Interviewer: The target is adenylyl-sulfate kinase from Actinomycetes: MTLDALPMAFVAFTGPQASGKSTVAGALSEELRREGERVALVELDQIAEMALPSLPSWDTAARIFAMVAGAWARADLTCVIAEGISSQDEVSLLLDHVPPAAAMITVAMTTPFEAALPRAQADPTRGSSRDRDWLAERYREWSLEKARISADVLLDASQLSLDQCVRRLTADIQSARSLHT

The starting minibinder is: ESPLESHLSFLPGEAREIFEKIYEELLRDFRAAPPAERRAIILRYFAKYEGKGVSPSMLHNIVRFAKRALAQ

A model of the two together, with the target as the first chain:
């Protein structure tokens, strides 16, 4: 009945810039820790930042990100949350490092572009994502990648409160850890 | 188009055939077993295909789609 008797949960957040994935992932990690989970939150942007301004390629950062997330998944944690990817290729890189025994959950943010743009523009720490044309192109690319990913959980941060997203995801984690019906 | 078919449409032909074969096998094993045995079945499939040209990524995707099929 203890957390140590359950499979570790591996939660992958996918979505475009300003879709709410970082905010939801952070809130989920805080709630799980409050409930007694041992959680690592791994953010692709933080991995990439380690090599700025000399980052060789985004693909390099994504590969290191997947390796780091996989290492934490083997380090006696109860949950790993991997956040910041937006393509099926990045999902595949990540999945190559996930332990076979993990309860895996893929999440795709379905927040529409028109809800995301004001969020990006209200945040002075953002760069290119504040630009309408740049962000619109990322959302067009995301539409194709979302279909390729076919995630387990779809979340629209413009329709669900942060608390609702977290409650949905904690229920999804519980379901993924239980045996199948 | 189903979520499974959508995913499969992006796989090269040989990879798609391998995916479909293992998926059908796994789903049959899931349906034949009590729910309590499903995790052990998953671990057996990862062990079975270790080093045989089937990536862990492919196996994880096969598992997640098989789980969805059981939920329906």
């Amino acid at each position: 009945m203890t957390l140590d008797a359950l499979p570790m949960a591996f939660v992958a957040f996918t979505g475009p810039q300003a879709s709410g994935k970082s905010t939801v992932a952070g809130a989920l990690s805080e709630e799980l820790r409050r409930e007694g989970e041992r959680v690592a939150l791994v953010e692709l942007d933080q991995i990439a930042e380690m090599a700025l301004p000399s980052l060789p390629s985004w693909d390099t950062a994504a590969r290191i990100f997947a390796m780091v997330a996989g290492a934490w998944a083997r380090a006696d944690l109860t949950c790993v949350i991997a956040e910041g990817i937006s393509s099926q290729d990045e999902v595949s890189l990540l999945l190559d490092h996930v332990p076979p025994a993990a309860a895996m959950i893929t999440v795709a943010m379905t927040t529409p572009f028109e809800a995301a743009l004001p969020r990006a523009q209200a945040d002075p720490t953002r760069g290119s994502s504040r630009d309408r044309d740049w962000l619109a192109e990322r959302y067009r690319e995301w539409s194709l990648e979302k279909a390729r990913i076919s995630a387990d959980v779809l979340l629209d941060a413009s329709q669900l409160s942060l608390d609702q997203c977290v409650r949905r995801l904690t229920a999804d984690i519980q379901s993924a850890r239980s045996l199948h019906t | 188009e189903s979520p499974l078919e959508s995913h499969l449409s992006f796989l090269p032909g040989e990879a798609r055939e391998i995916f479909e074969k293992i998926y059908e096998e796994l789903l049959r094993d899931f349906r034949a077993a009590p729910p309590a045995e499903r995790r052990a079945i998953i671990l057996r499939y990862f062990a079975k295909y270790e080093g045989k040209g089937v990536s862990p990524s492919m196996l994880h995707n096969i598992v997640r789609f098989a789980k969805r099929a059981l939920a329906q």

Designer: All structures and outcomes here are computed predictions, untested by experiment.

Interviewer: Could the binder swaps H7→D/R38→L boost binding?

Designer: No, predicted binding falls sharply. H7 and R38 lose their hydrogen bonds to the target backbone at R148 and T181. Aspartate finds no lasting partner, and leucine only grazes target L179. Either loss could matter, and the starting design remains the baseline.

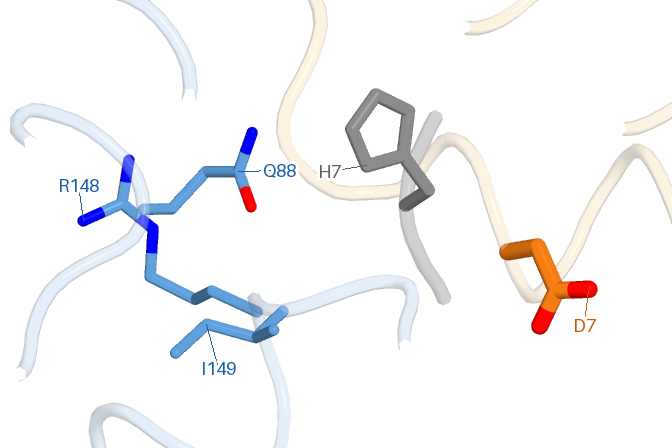
H7→D beside target Q88, R148 and I149, with the old side chain gray, the new one orange and target residues blue. Here and below, any dashes link polar atoms that lie close in one sampled model; the text goes by what most predictions agree on, which may be fewer bonds.

Interviewer: With S6→I/F10→Q, would the complex be more or less stable?

Designer: More stable, by prediction, so this becomes the baseline. Isoleucine trades serine's hydrogen bond to the target's A147 backbone for light contact. F10 rests against target L144, A147 and R148, whereas glutamine lies against R148 and hydrogen-bonds to its backbone. That bond may help, but neither swap is tested alone.

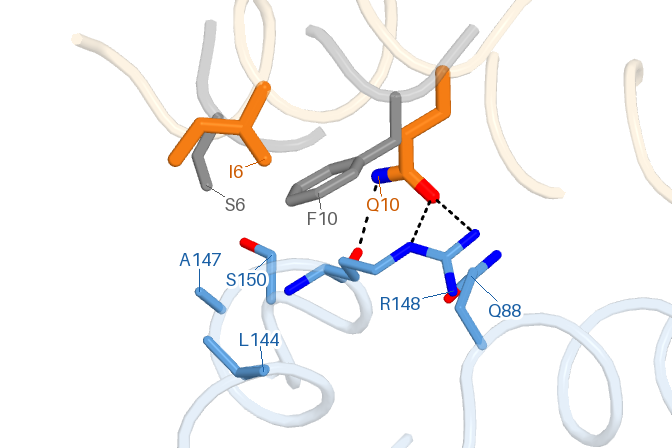
S6→I/F10→Q near target L144, A147 and R148.

Interviewer: Is R39→L affinity-enhancing, affinity-reducing or neutral?

Designer: Strongly affinity-reducing, in the model. Arginine brushes target P7 and A101. Leucine sits more firmly on A101, but binder R68 loses its hydrogen bonds to target S150, which may outweigh the added packing.

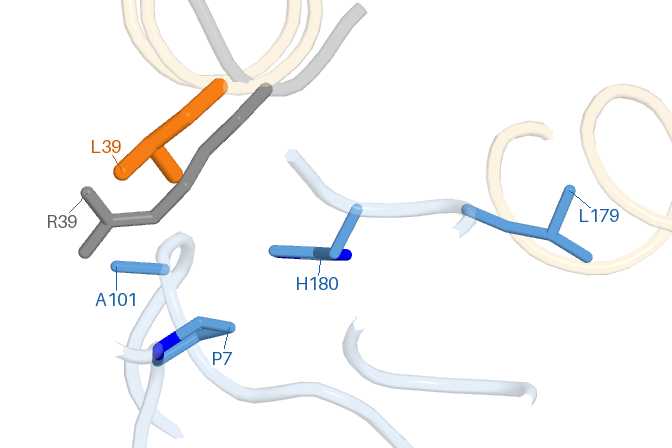
R39→L near target P7, A101, L179 and H180.

Interviewer: Could N61→V strengthen binding?

Designer: No, it is predicted to weaken it. Asparagine lightly contacts target Q88 and L95, while valine reaches only L95. A polar side chain may be a better neighbor for Q88.

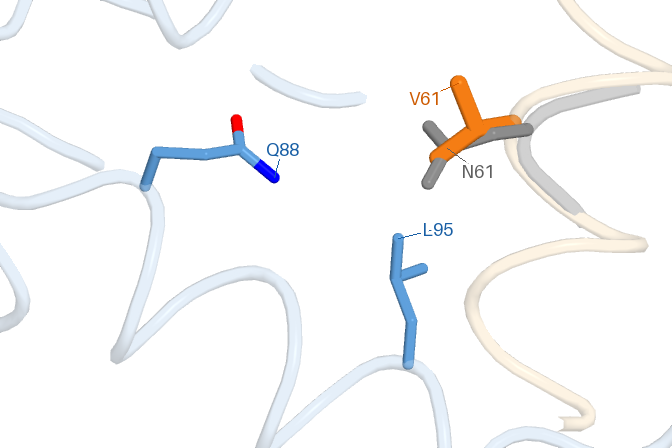
N61→V beside target Q88 and L95.

Interviewer: Would R39→Y/L43→D make the complex more or less stable?

Designer: Much less stable, as modelled. Tyrosine gains packing against target P7 and L179 and bonds to the R177 backbone, but aspartate largely gives up leucine's contact with target P100 and A101. A charge beside that nonpolar patch is plausibly costly.

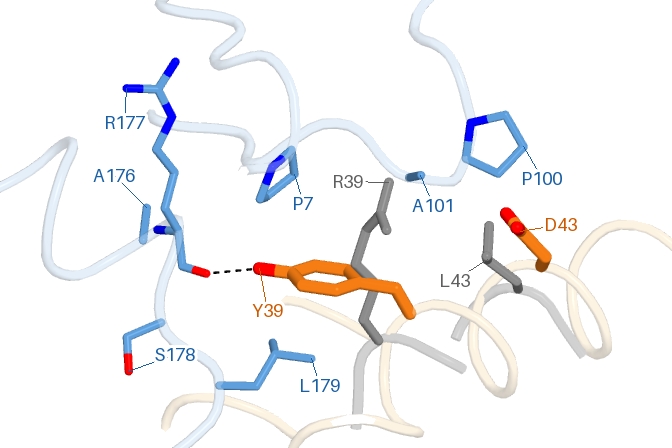
R39→Y/L43→D near target P7, P100, A101, R177 and L179.

Interviewer: How would you classify R39→K/R68→K?

Designer: As strongly reducing predicted affinity, although both charges are preserved. Binder position 39 stays in slight contact. R68 hydrogen-bonds to the backbone and side chain of target S150 and forms a salt bridge with D152; lysine keeps only the backbone bond. Arginine's branched tip may be needed to span these partners.

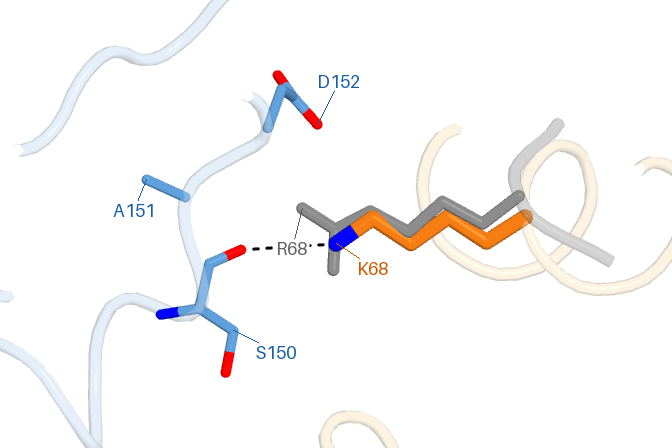
R68→K beside target S150, A151 and D152.

Interviewer: Could F46→Y improve binding?

Designer: No, computed binding is far weaker. Both rings rest on target P100, so the contacts don't explain why an added hydroxyl hurts.

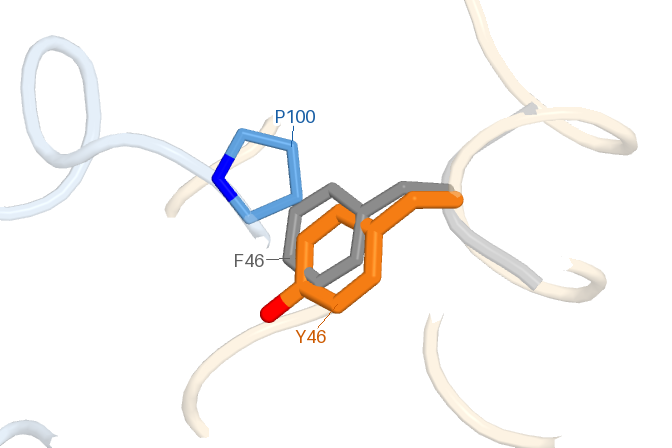
F46→Y beside target P100.

Interviewer: If R38→M/R68→Y went in, how would the complex's stability change?

Designer: It is expected to drop steeply. Methionine skims target L179, as arginine does. Tyrosine loses R68's bonds to target S150 and D152, the likelier cause, even though binder R64 picks up a salt bridge to D152.

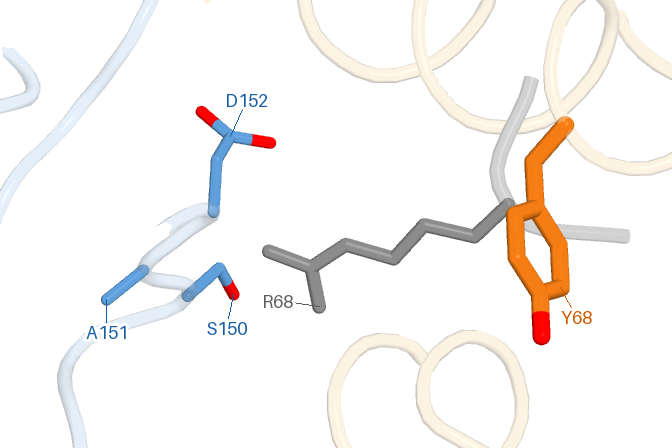
R68→Y near target S150, A151 and D152.

Interviewer: Does P56→A/L70→P enhance affinity, reduce it or leave it level?

Designer: It reduces predicted affinity. Alanine keeps proline's contact with target D96, and binder position 70 has no steady partner either way. Proline there may distort the helix, which would fit nearby R68 losing its bonds to target S150.

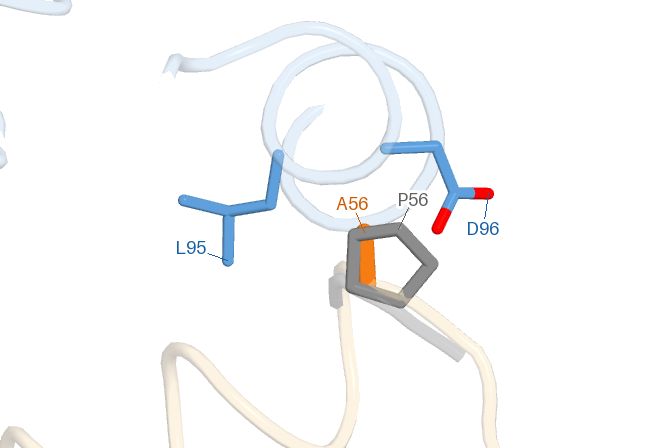
P56→A beside target L95 and D96.

Interviewer: Could I6→V/P35→D/S57→Q boost binding?

Designer: No, modelled binding declines. Valine loses a light contact with target R148, aspartate brushes L179 and H180, and glutamine extends serine's packing from L95 to S92 and D96. These contacts reveal no clear cause.

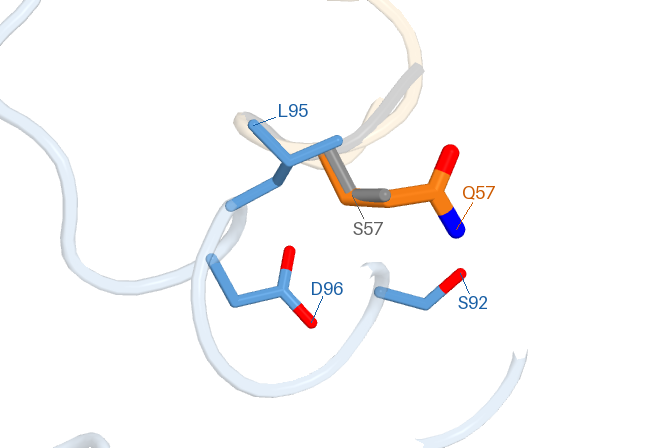
S57→Q near target S92, L95 and D96.

Interviewer: Would the complex be more or less stable with F46→I/R68→N?

Designer: Far less stable, by prediction, with no reliable placement of the binder. The swaps remove the ring on target P100 and the charge paired with target D152, and the smaller replacements may fill neither role.

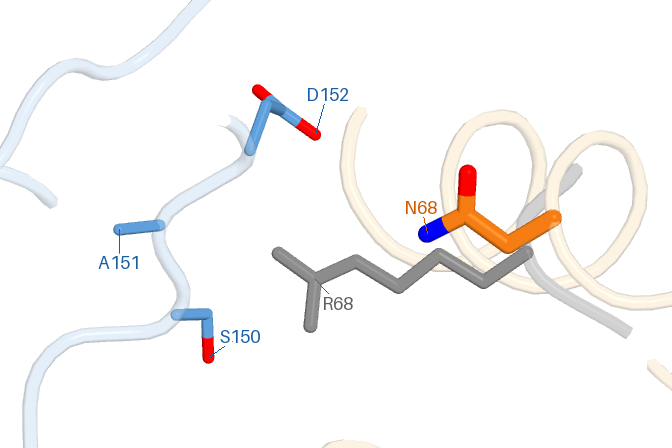
R68→N with target S150, A151 and D152.

Interviewer: How does N61→E classify?

Designer: As affinity-enhancing in the model, and it joins the baseline. Where asparagine only grazes target Q88 and L95, glutamate hydrogen-bonds to Q88 and lies against L95. Binder S57 also gains a hydrogen bond to target D96. Extra reach with a polar tip seems to supply what valine lacks.

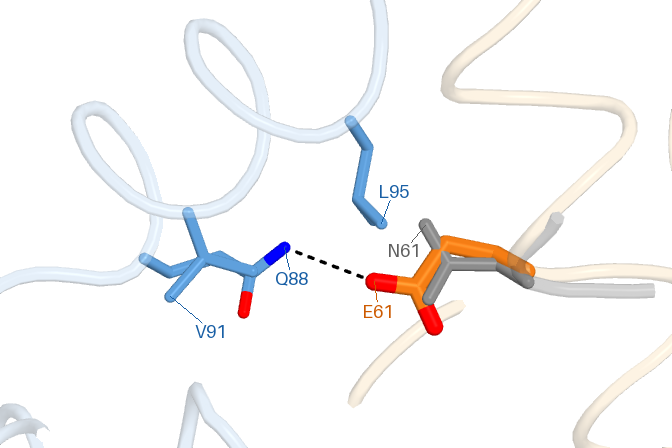
N61→E beside target Q88, V91 and L95.

Interviewer: Could H7→F/Q10→G/A36→G tighten binding?

Designer: Yes, predicted binding improves, and all three swaps enter the baseline. Histidine brushes only target Q88, while phenylalanine also reaches R148, I149 and S150. G10 gives up glutamine's bonds to target R148, and G36 newly skims target T181. Binder P3 and R38 gain hydrogen bonds to target S150 and S178, respectively. The binder may settle more favorably overall, but no single swap can take the credit.

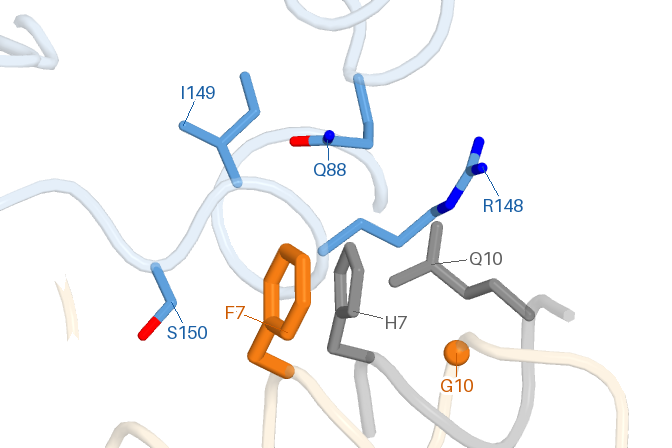
H7→F/Q10→G near target Q88, R148, I149 and S150.

Interviewer: Would F46→L/S57→W leave the complex more or less stable?

Designer: Much less stable, as computed. Leucine still meets target P100. Tryptophan adds packing on target D96 but loses serine's side-chain hydrogen bond to it. Binder P3, I6 and L43 also lose contacts, suggesting a shifted fit that gains elsewhere don't repay.

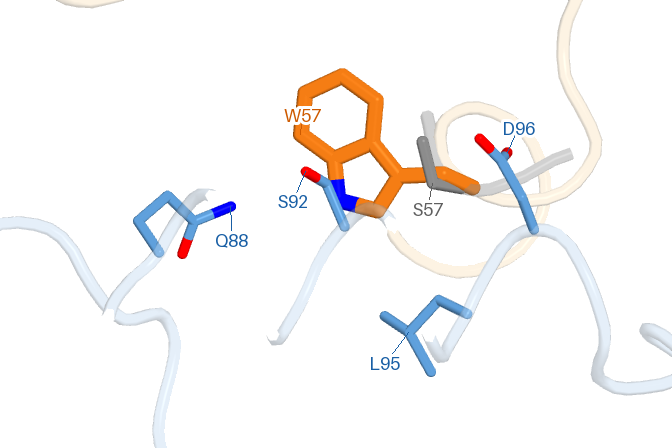
S57→W beside target S92, L95 and D96.

Interviewer: Is F7→A/L70→K/A71→S enhancing, reducing or neutral for affinity?

Designer: Strongly reducing, by prediction. Of phenylalanine's contacts, alanine retains only a touch on target S150. Binder positions 70 and 71 both lose target L179, as does R38. Shedding nonpolar contact at both ends of the binder may be responsible.

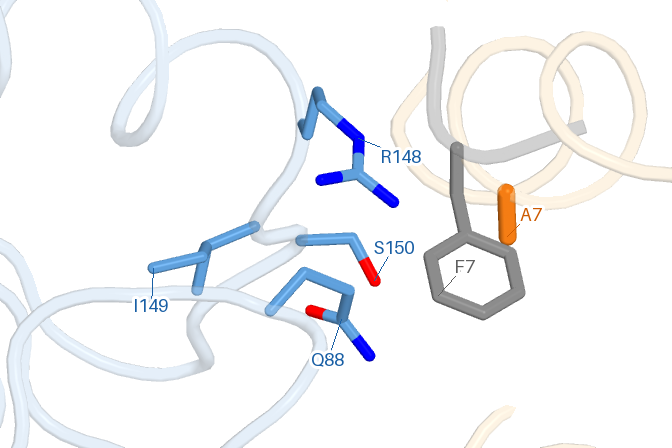
F7→A near target Q88, R148, I149 and S150.

Interviewer: Could E37→L/H60→V increase binding?

Designer: No, expected binding drops greatly, and the new contacts are too uncertain to read. E37 merely brushes target T181, but H60 nestles against target L95, V98 and P100 and bonds to the V98 backbone. Valine's short side chain cannot make that bond, so it is the likelier culprit.

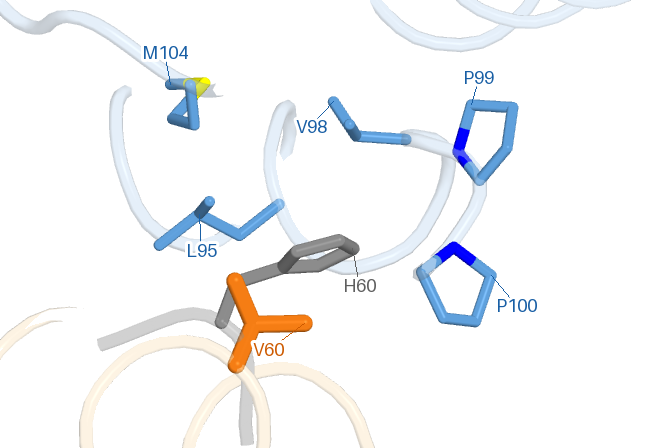
H60→V with target L95, V98 and P100.

Interviewer: With R39→K/R64→F, is the complex more or less stable?

Designer: Far less stable, in the model. Lysine loses R39's backbone-to-backbone bond with target H180. Phenylalanine lies along target S150, A151 and D152, but lacks R64's salt bridge to D152 and its bonds to the I149 and S150 backbone. Packing seems a poor substitute, though either swap could contribute.

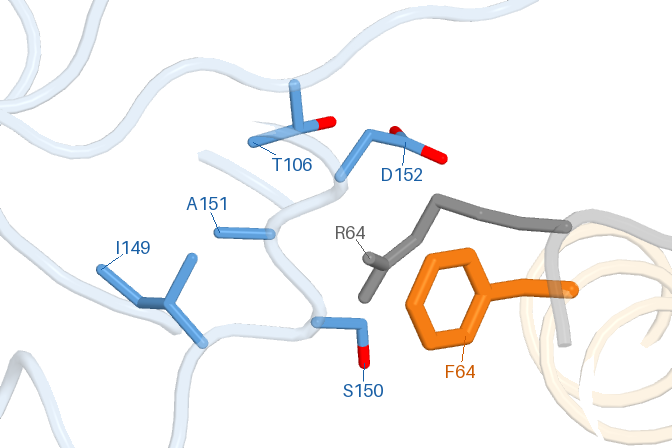
R64→F beside target I149, S150, A151 and D152.

Interviewer: How would you classify I6→L/R39→Y/R64→W?

Designer: As greatly reducing predicted affinity, with no dependable bound arrangement. In the baseline, these positions engage target A147, H180 and the I149–D152 stretch, respectively. Tryptophan cannot replace arginine's salt bridge, but the three effects can't be separated.

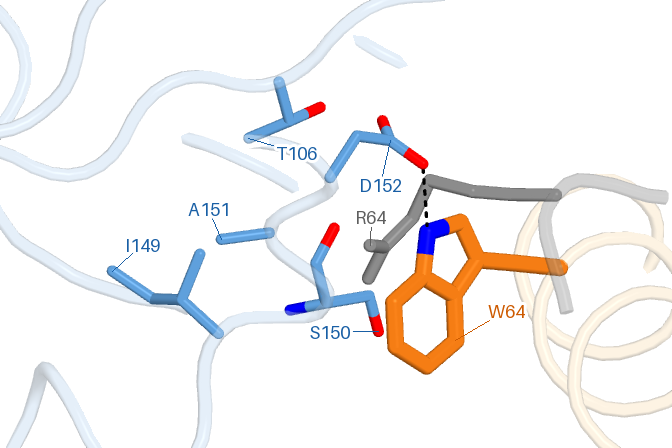
R64→W with target I149, S150, A151 and D152.

Interviewer: Which design is best overall?

Designer: The one carrying S6→I/H7→F/F10→G/A36→G/N61→E, predicted to bind far better than the start: ESPLEIFLSGLPGEAREIFEKIYEELLRDFRAAPPGERRAIILRYFAKYEGKGVSPSMLHEIVRFAKRALAQ

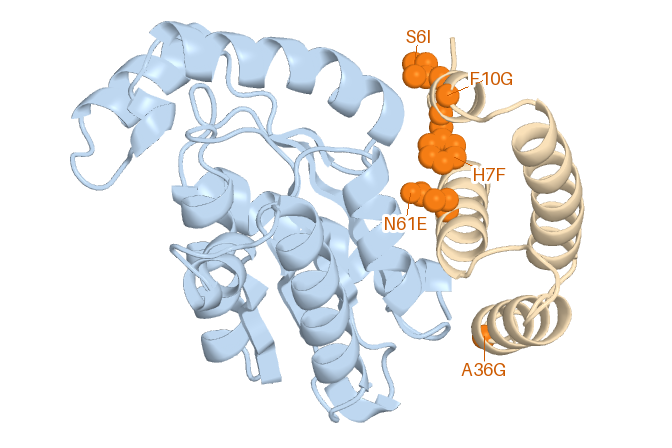
The final complex, with the target pale blue, the binder pale orange and side chains that differ from the start as orange spheres.

Interviewer: What does this target want from a binder?

Designer: The predictions favor polar side chains along the binder's fourth helix: arginines at 64 and 68 for the target's S150–D152 loop, histidine at 60 for the V98 backbone, serine at 57 for D96, and glutamate at 61 for Q88 and L95.

They also favor nonpolar binder residues: L43 and F46 against target P100, A71 against L179, and I6 and F7 near A147–S150, alongside glycines at binder positions 10 and 36. Binder R38, R39 and K67 hold the target's C-terminal end.

Single swaps argue against leucine at binder position 39, tyrosine at 46 and valine at 61. Combined swaps suggest, less directly, avoiding charge at 43, bulk at 57, proline at 70, and replacing H60, R64 or R68 with side chains that cannot make the same bonds.